Client: The target is thioredoxin from Alicyclobacillus: MFTQLISLDDAQLSLLPPQSLLFLHTPLCGTCQVARRMLEVIVAMRSDIPLFEADANFVPATLHAWQIASVPALVYLVHGQVEAVQYAFSGVAELADRIARFLDGHADI

The starting minibinder is: DVEALLKKKFPNAKLVEEEYEEYKGKPYLLTAEYEYTDEDGNKYRIYLLLNGYYEDEDDDIEEYEYEMVVIPGNKIIFFDSITSFIYEEDR

Folding the sequences together gives this model.
């Protein structure tokens, strides 16, 4: 289970680790279940991934500001700013590689 | 049967959780989680996750592809529902 965020205002975003991952989902989203499971496996493989989650229904202004097109979505955050948004959850190996490159590529920023 | 292949590679693995979905009235596995203890007493968690599928010319599913992730060790094994194992890589 990931740390749940109920708000994504500037104050909350400023408290996040410098490199953070945010999983956006809704309760009635079947494809979100597969995406969540992939992320759970990846966190089990590398336990220090700064992964958070939010129910998209509680943060509509943020989703609009970030132009989030759909859920499930994985948002890549650098100092609380959107670096990338990923909608494709094609497999654990590819997703783990993308996450690792993000974390390792920004480790000294 | 992808779960049968898992049990062939990891005899006596115990199912913890699984999730199925349906396509054209036929169930298929989305994810499964197993626990396994080897002969030396080392404990592992083994995950099966749907990775993809191929359709034939009639838009029927020809085969499903899966990833099997073994933790600890982070070994990922790729296989399909027909040909068993394709290749392995460590993560």
């Amino acid at each position: 289970m990931f740390t749940q965020l109920i708000s994504l205002d500037d104050a909350q975003l400023s408290l996040l680790p410098p490199q953070s991952l945010l999983f956006l989902h809704t309760p009635l989203c079947g494809t979100c279940q597969v995406a969540r499971r992939m992320l759970e496996v990846i966190v089990a493989m590398r336990s220090d991934i700064p992964l958070f989650e939010a129910d998209a229904n509680f943060v509509p202004a943020t989703l609009h500001a970030w132009q989030i097109a759909s859920v499930p979505a994985l948002v890549y955050l650098v100092h609380g700013q959107v670096e990338a948004v990923q909608y494709a959850f094609s497999g654990v190996a590819e997703l783990a590689d993308r996450i690792a490159r993000f974390l390792d590529g920004h480790a000294d920023i | 049967d992808v779960e049968a292949l898992l049990k062939k590679k990891f005899p006596n693995a115990k199912l913890v959780e699984e999730e199925y979905e349906e396509y054209k009235g036929k169930p298929y596995l989305l994810t499964a989680e197993y626990e396994y203890t080897d002969e030396d007493g080392n404990k592992y968690r083994i995950y099966l996750l749907l990775n993809g599928y191929y359709e034939d010319e009639d838009d029927d599913i020809e085969e499903y592809e899966y990833e099997m992730v073994v933790i600890p060790g982070n070994k990922i094994i790729f296989f399909d529902s027909i040909t068993s194992f394709i290749y392995e890589e460590d993560r």

Consultant: Every structure and outcome here is a prediction, with no binding measurements behind it.

Client: What does the first trial, Glu33Asp/Val69Leu in the binder, do?

Consultant: It ranks worse. Glu33 forms a salt bridge with the target's Arg37, while Val69 rests against its Val41, Met45 and Val92. Aspartate may fall short or leucine may crowd the patch, but the variant has no reliable pose to show either.

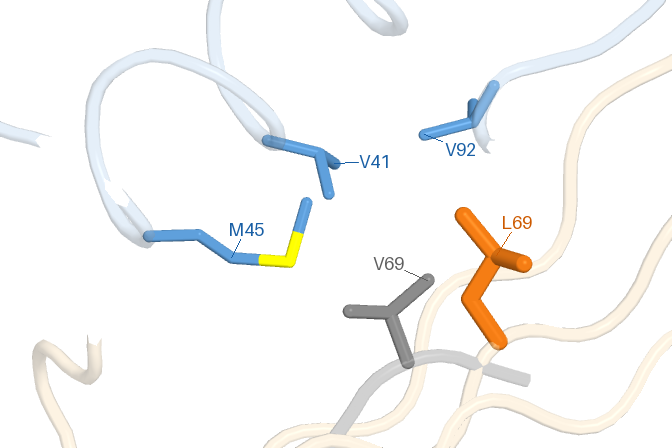
Val69Leu by the target's Val41, Met45 and Val92, with old side chains gray, new ones orange and target residues blue. Each close-up shows one of several predicted models, with close polar atoms joined by dashes; the text follows the consensus of the predictions, so the two can differ.

Client: And Glu67Asp/Asp90Leu?

Consultant: Predicted binding is weaker, and the pose uncertain. Glu67 lies against the target's Gly91 and Val92 and hydrogen-bonds to the backbone of Val92 and Ala93, which a shorter acid might not reach. The binder's loop residue Asp90 has no lasting contact to lose.

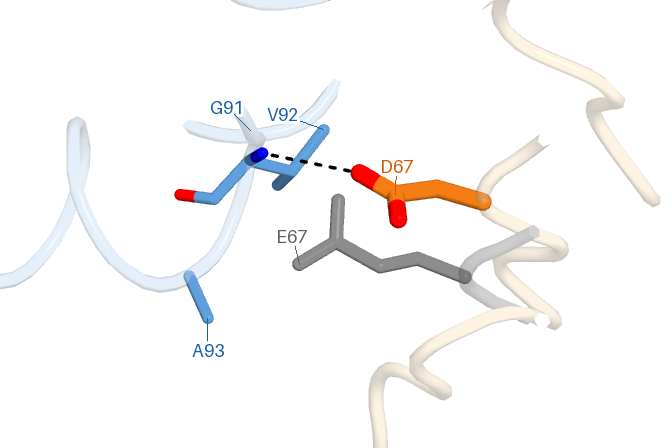
Glu67Asp near the target's Gly91, Val92 and Ala93.

Client: What about Val69Thr/Phe78Val?

Consultant: It ranks far worse, with no dependable pose. Threonine brings a hydroxyl to a greasy patch, and valine shrinks a side chain that covers the target's Ala93. Either could cost hydrophobic contact.

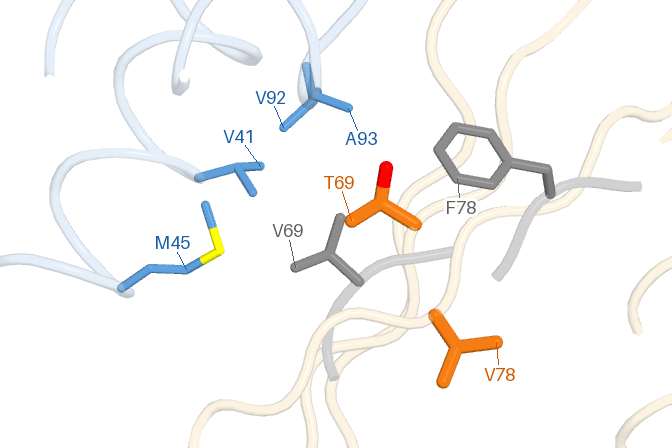
Val69Thr/Phe78Val by the target's Val41, Met45, Val92 and Ala93.

Client: How does Glu19Arg/Glu67Pro/Ile71Val fare?

Consultant: Predicted affinity falls sharply, and the binder's placement is unclear. Glu19 only grazes the target's Gln33, whereas Ile71 sits on its Ala44 and Met45. Proline cannot reproduce Glu67's side-chain hydrogen bonds and may distort the fourth strand.

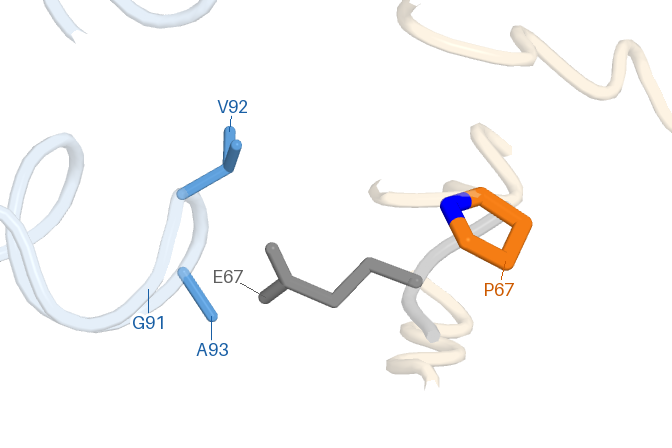
Glu67Pro beside the target's Gly91, Val92 and Ala93.

Client: Tyr47Met/Glu67Gln/Arg91Lys?

Consultant: This is a poorer predicted binder, without a trustworthy pose. It removes a ring lying on the target's Arg37 and Val41, and neutralizes position 67. It also replaces the binder's Arg91, which touches the target's Met45 and pairs with its Asp97. Their effects cannot be separated.

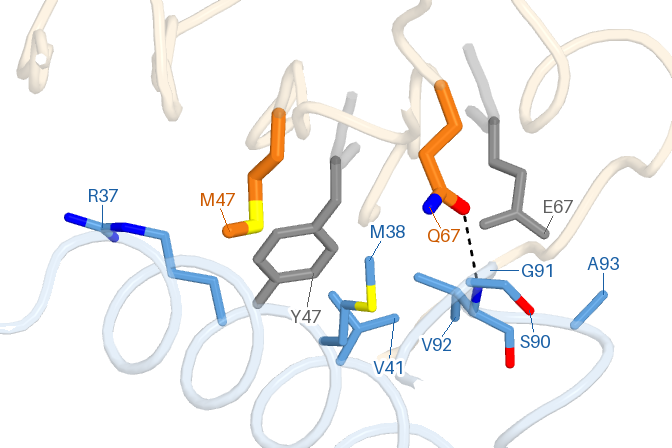
Tyr47Met/Glu67Gln amid the target's Arg37, Met38, Val41 and Ser90 through Ala93.

Client: What happens with Glu67Arg/Arg91Glu?

Consultant: The pair is predicted to diminish binding greatly. No pose is credible, but both charges reverse: arginine cannot accept hydrogen bonds as Glu67 does, and Glu91 could repel the target's Asp97.

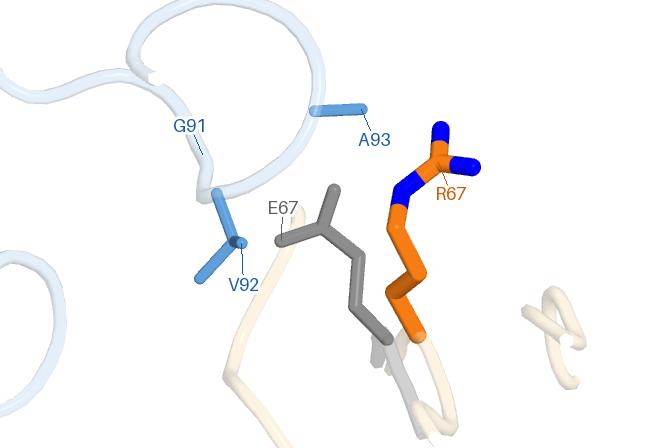
Glu67Arg, overlaid on the incumbent's pose, near the target's Gly91, Val92 and Ala93.

Client: And Leu49Tyr/Arg91Glu?

Consultant: It ranks far worse, with the pose unresolved. Leu49, on the third strand, nestles among the target's Arg37, Met38, Val41 and Val92. Burying a hydroxyl there could be costly, though the charge reversal at 91 might be responsible instead.

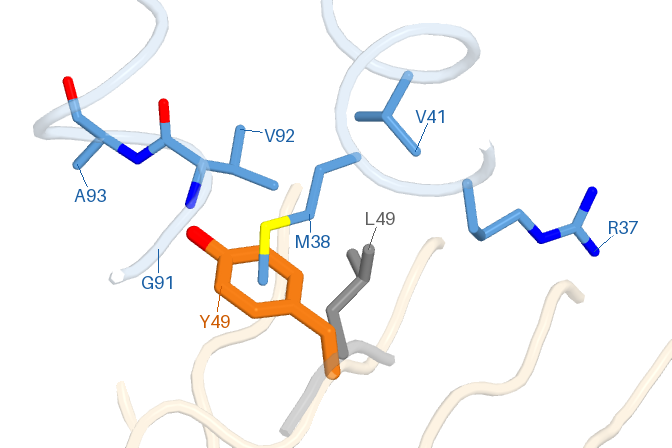
Leu49Tyr, overlaid on the incumbent's pose, among the target's Arg37, Met38, Val41 and Gly91 through Ala93.

Client: What of Glu67Ala/Arg91Tyr?

Consultant: Predicted binding is much weaker, and no pose is secure. Alanine has no side-chain hydrogen-bonding group, and tyrosine cannot form the salt bridge to the target's Asp97. The starting design remains the incumbent.

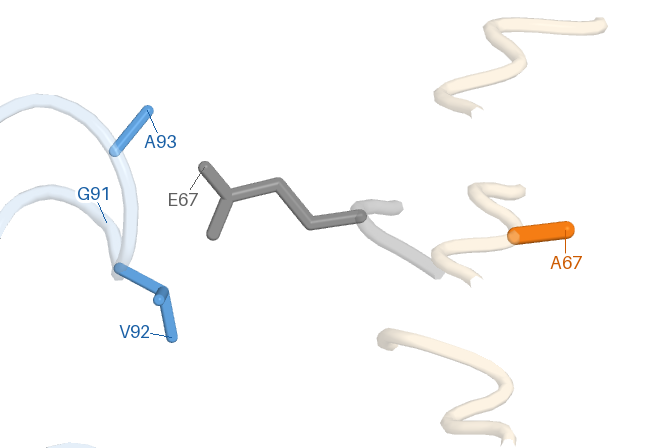
Glu67Ala, overlaid on the incumbent's pose, beside the target's Gly91, Val92 and Ala93.

Client: How about Tyr47Phe/Ile71Leu?

Consultant: It ranks better and becomes the incumbent. Phe47 keeps the contact with the target's Val41, though here not with Arg37. Leu71 only brushes Val41, Ala44 and Met45, where isoleucine sat firmly on the last two. Shedding a hydroxyl may suit this nonpolar helix face, but the contacts show no obvious gain.

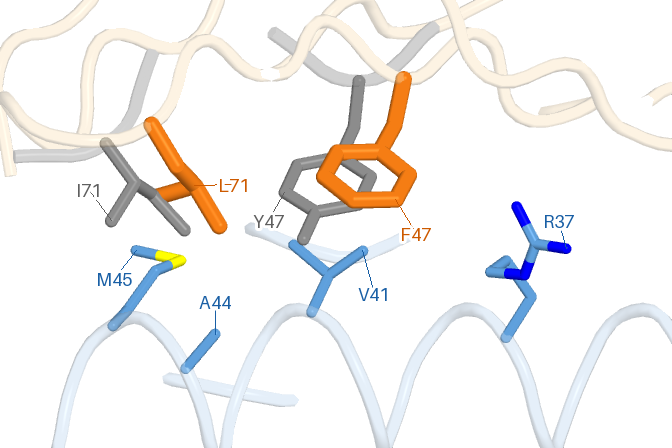
Tyr47Phe/Ile71Leu by the target's Arg37, Val41, Ala44 and Met45.

Client: Building on that, Lys26Leu/Leu49Phe/Glu63Val?

Consultant: Predicted affinity rises, so all three carry forward. Phe49 meets the same target residues as leucine, perhaps filling the space more fully, while positions 26 and 63 make no sustained contact. The binder's Val69 and Leu76-to-be isoleucine aside, little else is gained but Leu71's contact with the target's Val41; those two settle on its Met45. Val69 leaves the target's Val92, and the binder's Asn74 leaves Met45. The ring is a plausible contributor, but is not tested alone.

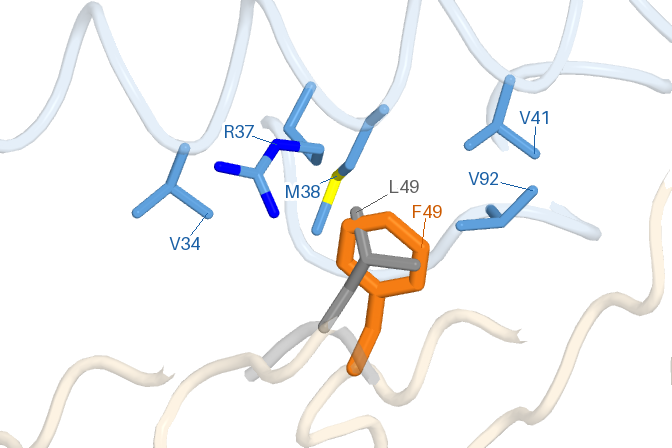
Leu49Phe among the target's Val34, Arg37, Met38, Val41 and Val92.

Client: And Thr31Val/Phe49Leu?

Consultant: That is a much poorer predicted binder, with no convincing pose. Thr31, on the second strand, skims the target's Val34 and Arg37, and valine removes its hydroxyl. Losing the ring at 49 may loosen the packing, although earlier designs manage with leucine there.

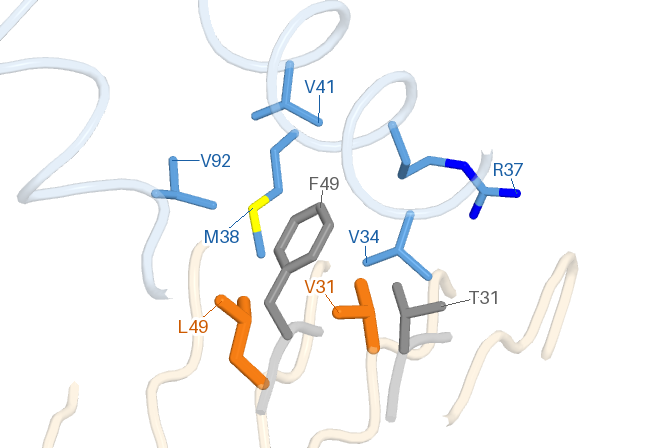
Thr31Val/Phe49Leu, overlaid on the incumbent's pose, by the target's Val34, Arg37, Met38, Val41 and Val92.

Client: What does Pro72Phe/Ile76Leu do?

Consultant: It is predicted to boost binding, and takes over as incumbent. Leu76 keeps isoleucine's contacts with the target's Met45 and Ala93 but drops Val92. The binder's Thr31 and Phe49 gain the target's Val34, Val69 shifts from Val41 and Met45 to Val92, and Glu67 loses its hydrogen bond to Ala93. Position 72 stays out of steady contact, so any benefit there might come from relieving a strand of proline.

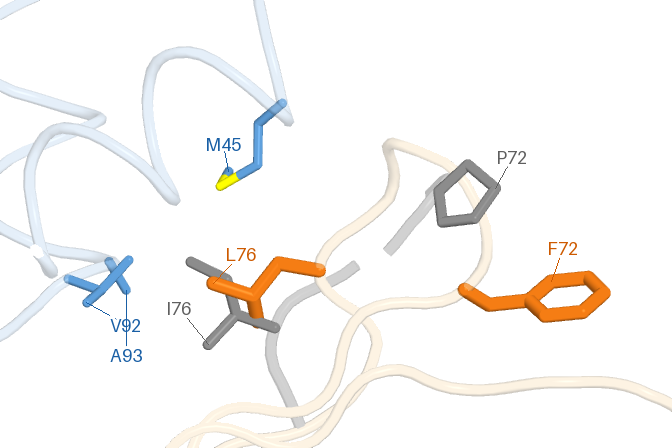
Pro72Phe/Ile76Leu with the target's Met45, Val92 and Ala93.

Client: Glu17Lys/Leu71Met?

Consultant: Predicted binding is essentially unchanged, and the incumbent stays. Lys17 replaces a salt bridge to the target's Arg37 with a like charge, and the binder's Glu33 also loses its bridge, but Glu19 forms one, perhaps compensating. Met71 touches the target's Val41 and Met45 as leucine does, while Phe49 slips off Val41.

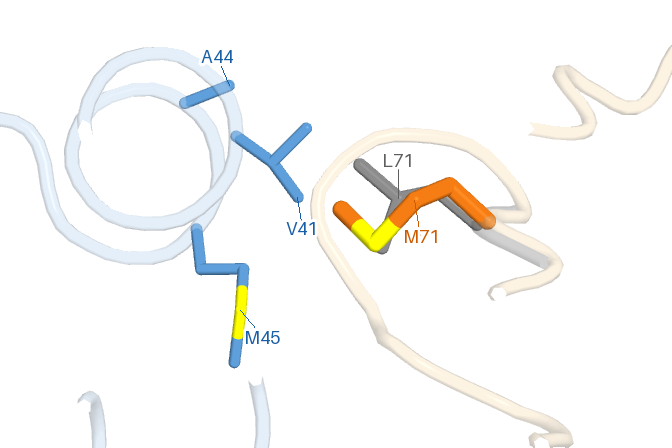
Leu71Met near the target's Val41, Ala44 and Met45.

Client: How does Leu50Val/Asn74Arg turn out?

Consultant: It ranks far worse. Position 50 has marginal contact with the target's Val34 either way. Asn74, in a loop, leans on the target's Met45, whereas arginine merely grazes Ala44 through Ser47, and the binder's Leu76 loses Ala93. A long cation may fit poorly beside the target's Arg46.

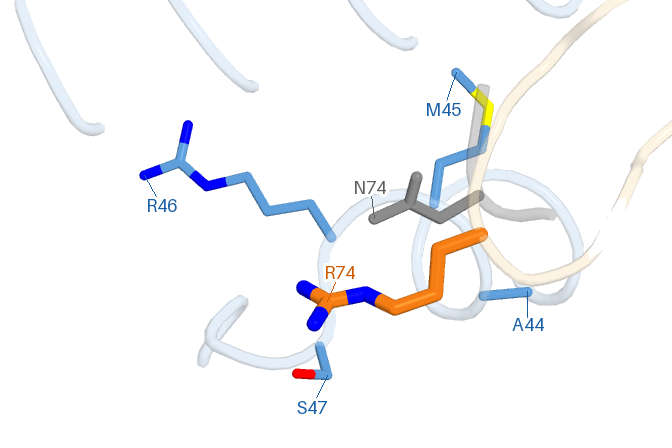
Asn74Arg by the target's Ala44, Met45, Arg46 and Ser47.

Client: And Lys14Val/Phe79Glu?

Consultant: This is a better predicted binder and the new incumbent. The contacts do not explain why: position 14 has no steady target partner, Glu79 only skims the target's Ala93 where phenylalanine lay against it, and Leu76 loses Ala93 too. Valine's preference for strands might help the fold.

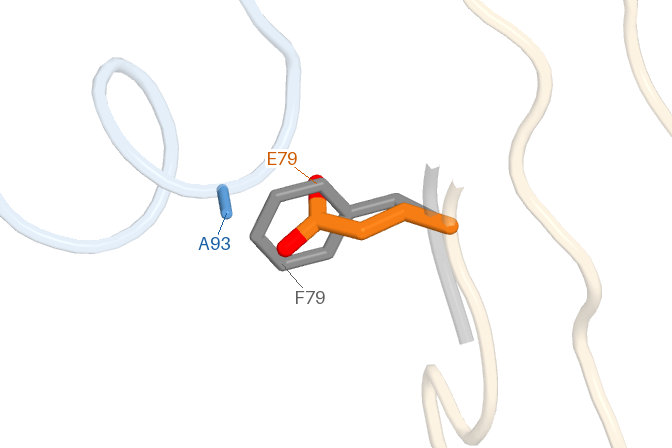
Phe79Glu beside the target's Ala93.

Client: What about Asn51Leu/Glu88Ala?

Consultant: Predicted affinity falls steeply. Asn51 lightly touches the target's Ser90, while leucine turns to its Val34; position 88 makes no lasting contact. The binder's Leu29 gains the target's Gly30 and Val34, but Leu30 loses both, and Glu21 loses its hydrogen bond to Gly30's backbone. The new hydrophobic contact may displace a better arrangement.

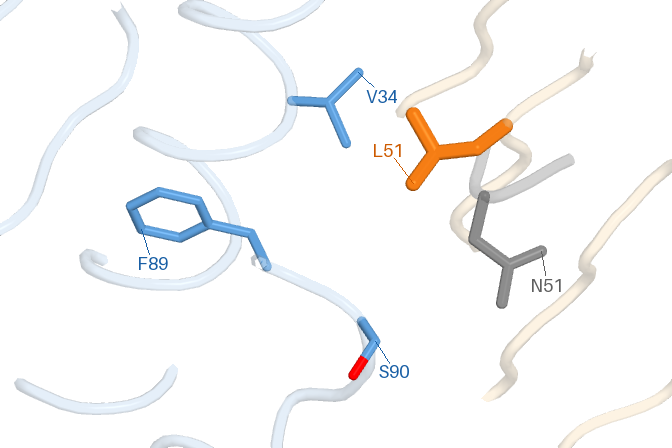
Asn51Leu near the target's Val34, Phe89 and Ser90.

Client: Which design is best overall?

Consultant: The incumbent carrying Lys14Val/Lys26Leu/Tyr47Phe/Leu49Phe/Glu63Val/Ile71Leu/Pro72Phe/Ile76Leu/Phe79Glu. It ranks far better than the start, with a confidently predicted interface: DVEALLKKKFPNAVLVEEEYEEYKGLPYLLTAEYEYTDEDGNKYRIFLFLNGYYEDEDDDIEVYEYEMVVLFGNKLIFEDSITSFIYEEDR

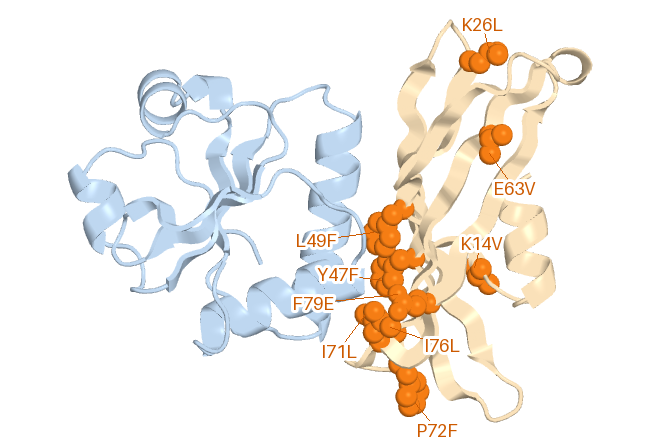
The final complex, with the target pale blue, the binder pale orange and side chains differing from the start as orange spheres.

Client: So what does this target want from a binder?

Consultant: The predictions favor a hydrophobic sheet laid across the target's Val34, Met38, Val41, Met45 and Val92. The binder's Phe49 is central, supported by Phe47, Leu30, Val69, Leu71 and Leu76, with Thr31 and Asn74 at the edges. Around these they favor acids: Glu17 and Glu33 for the target's Arg37, and Glu21 and Glu67 for the backbone of its Gly30 and Val92.

They disfavor designs that replace Glu67 or Arg91, put hydroxyls at 49 or 69, or introduce arginine at 74 or leucine at 51. Since every trial combines mutations, these preferences remain inferences.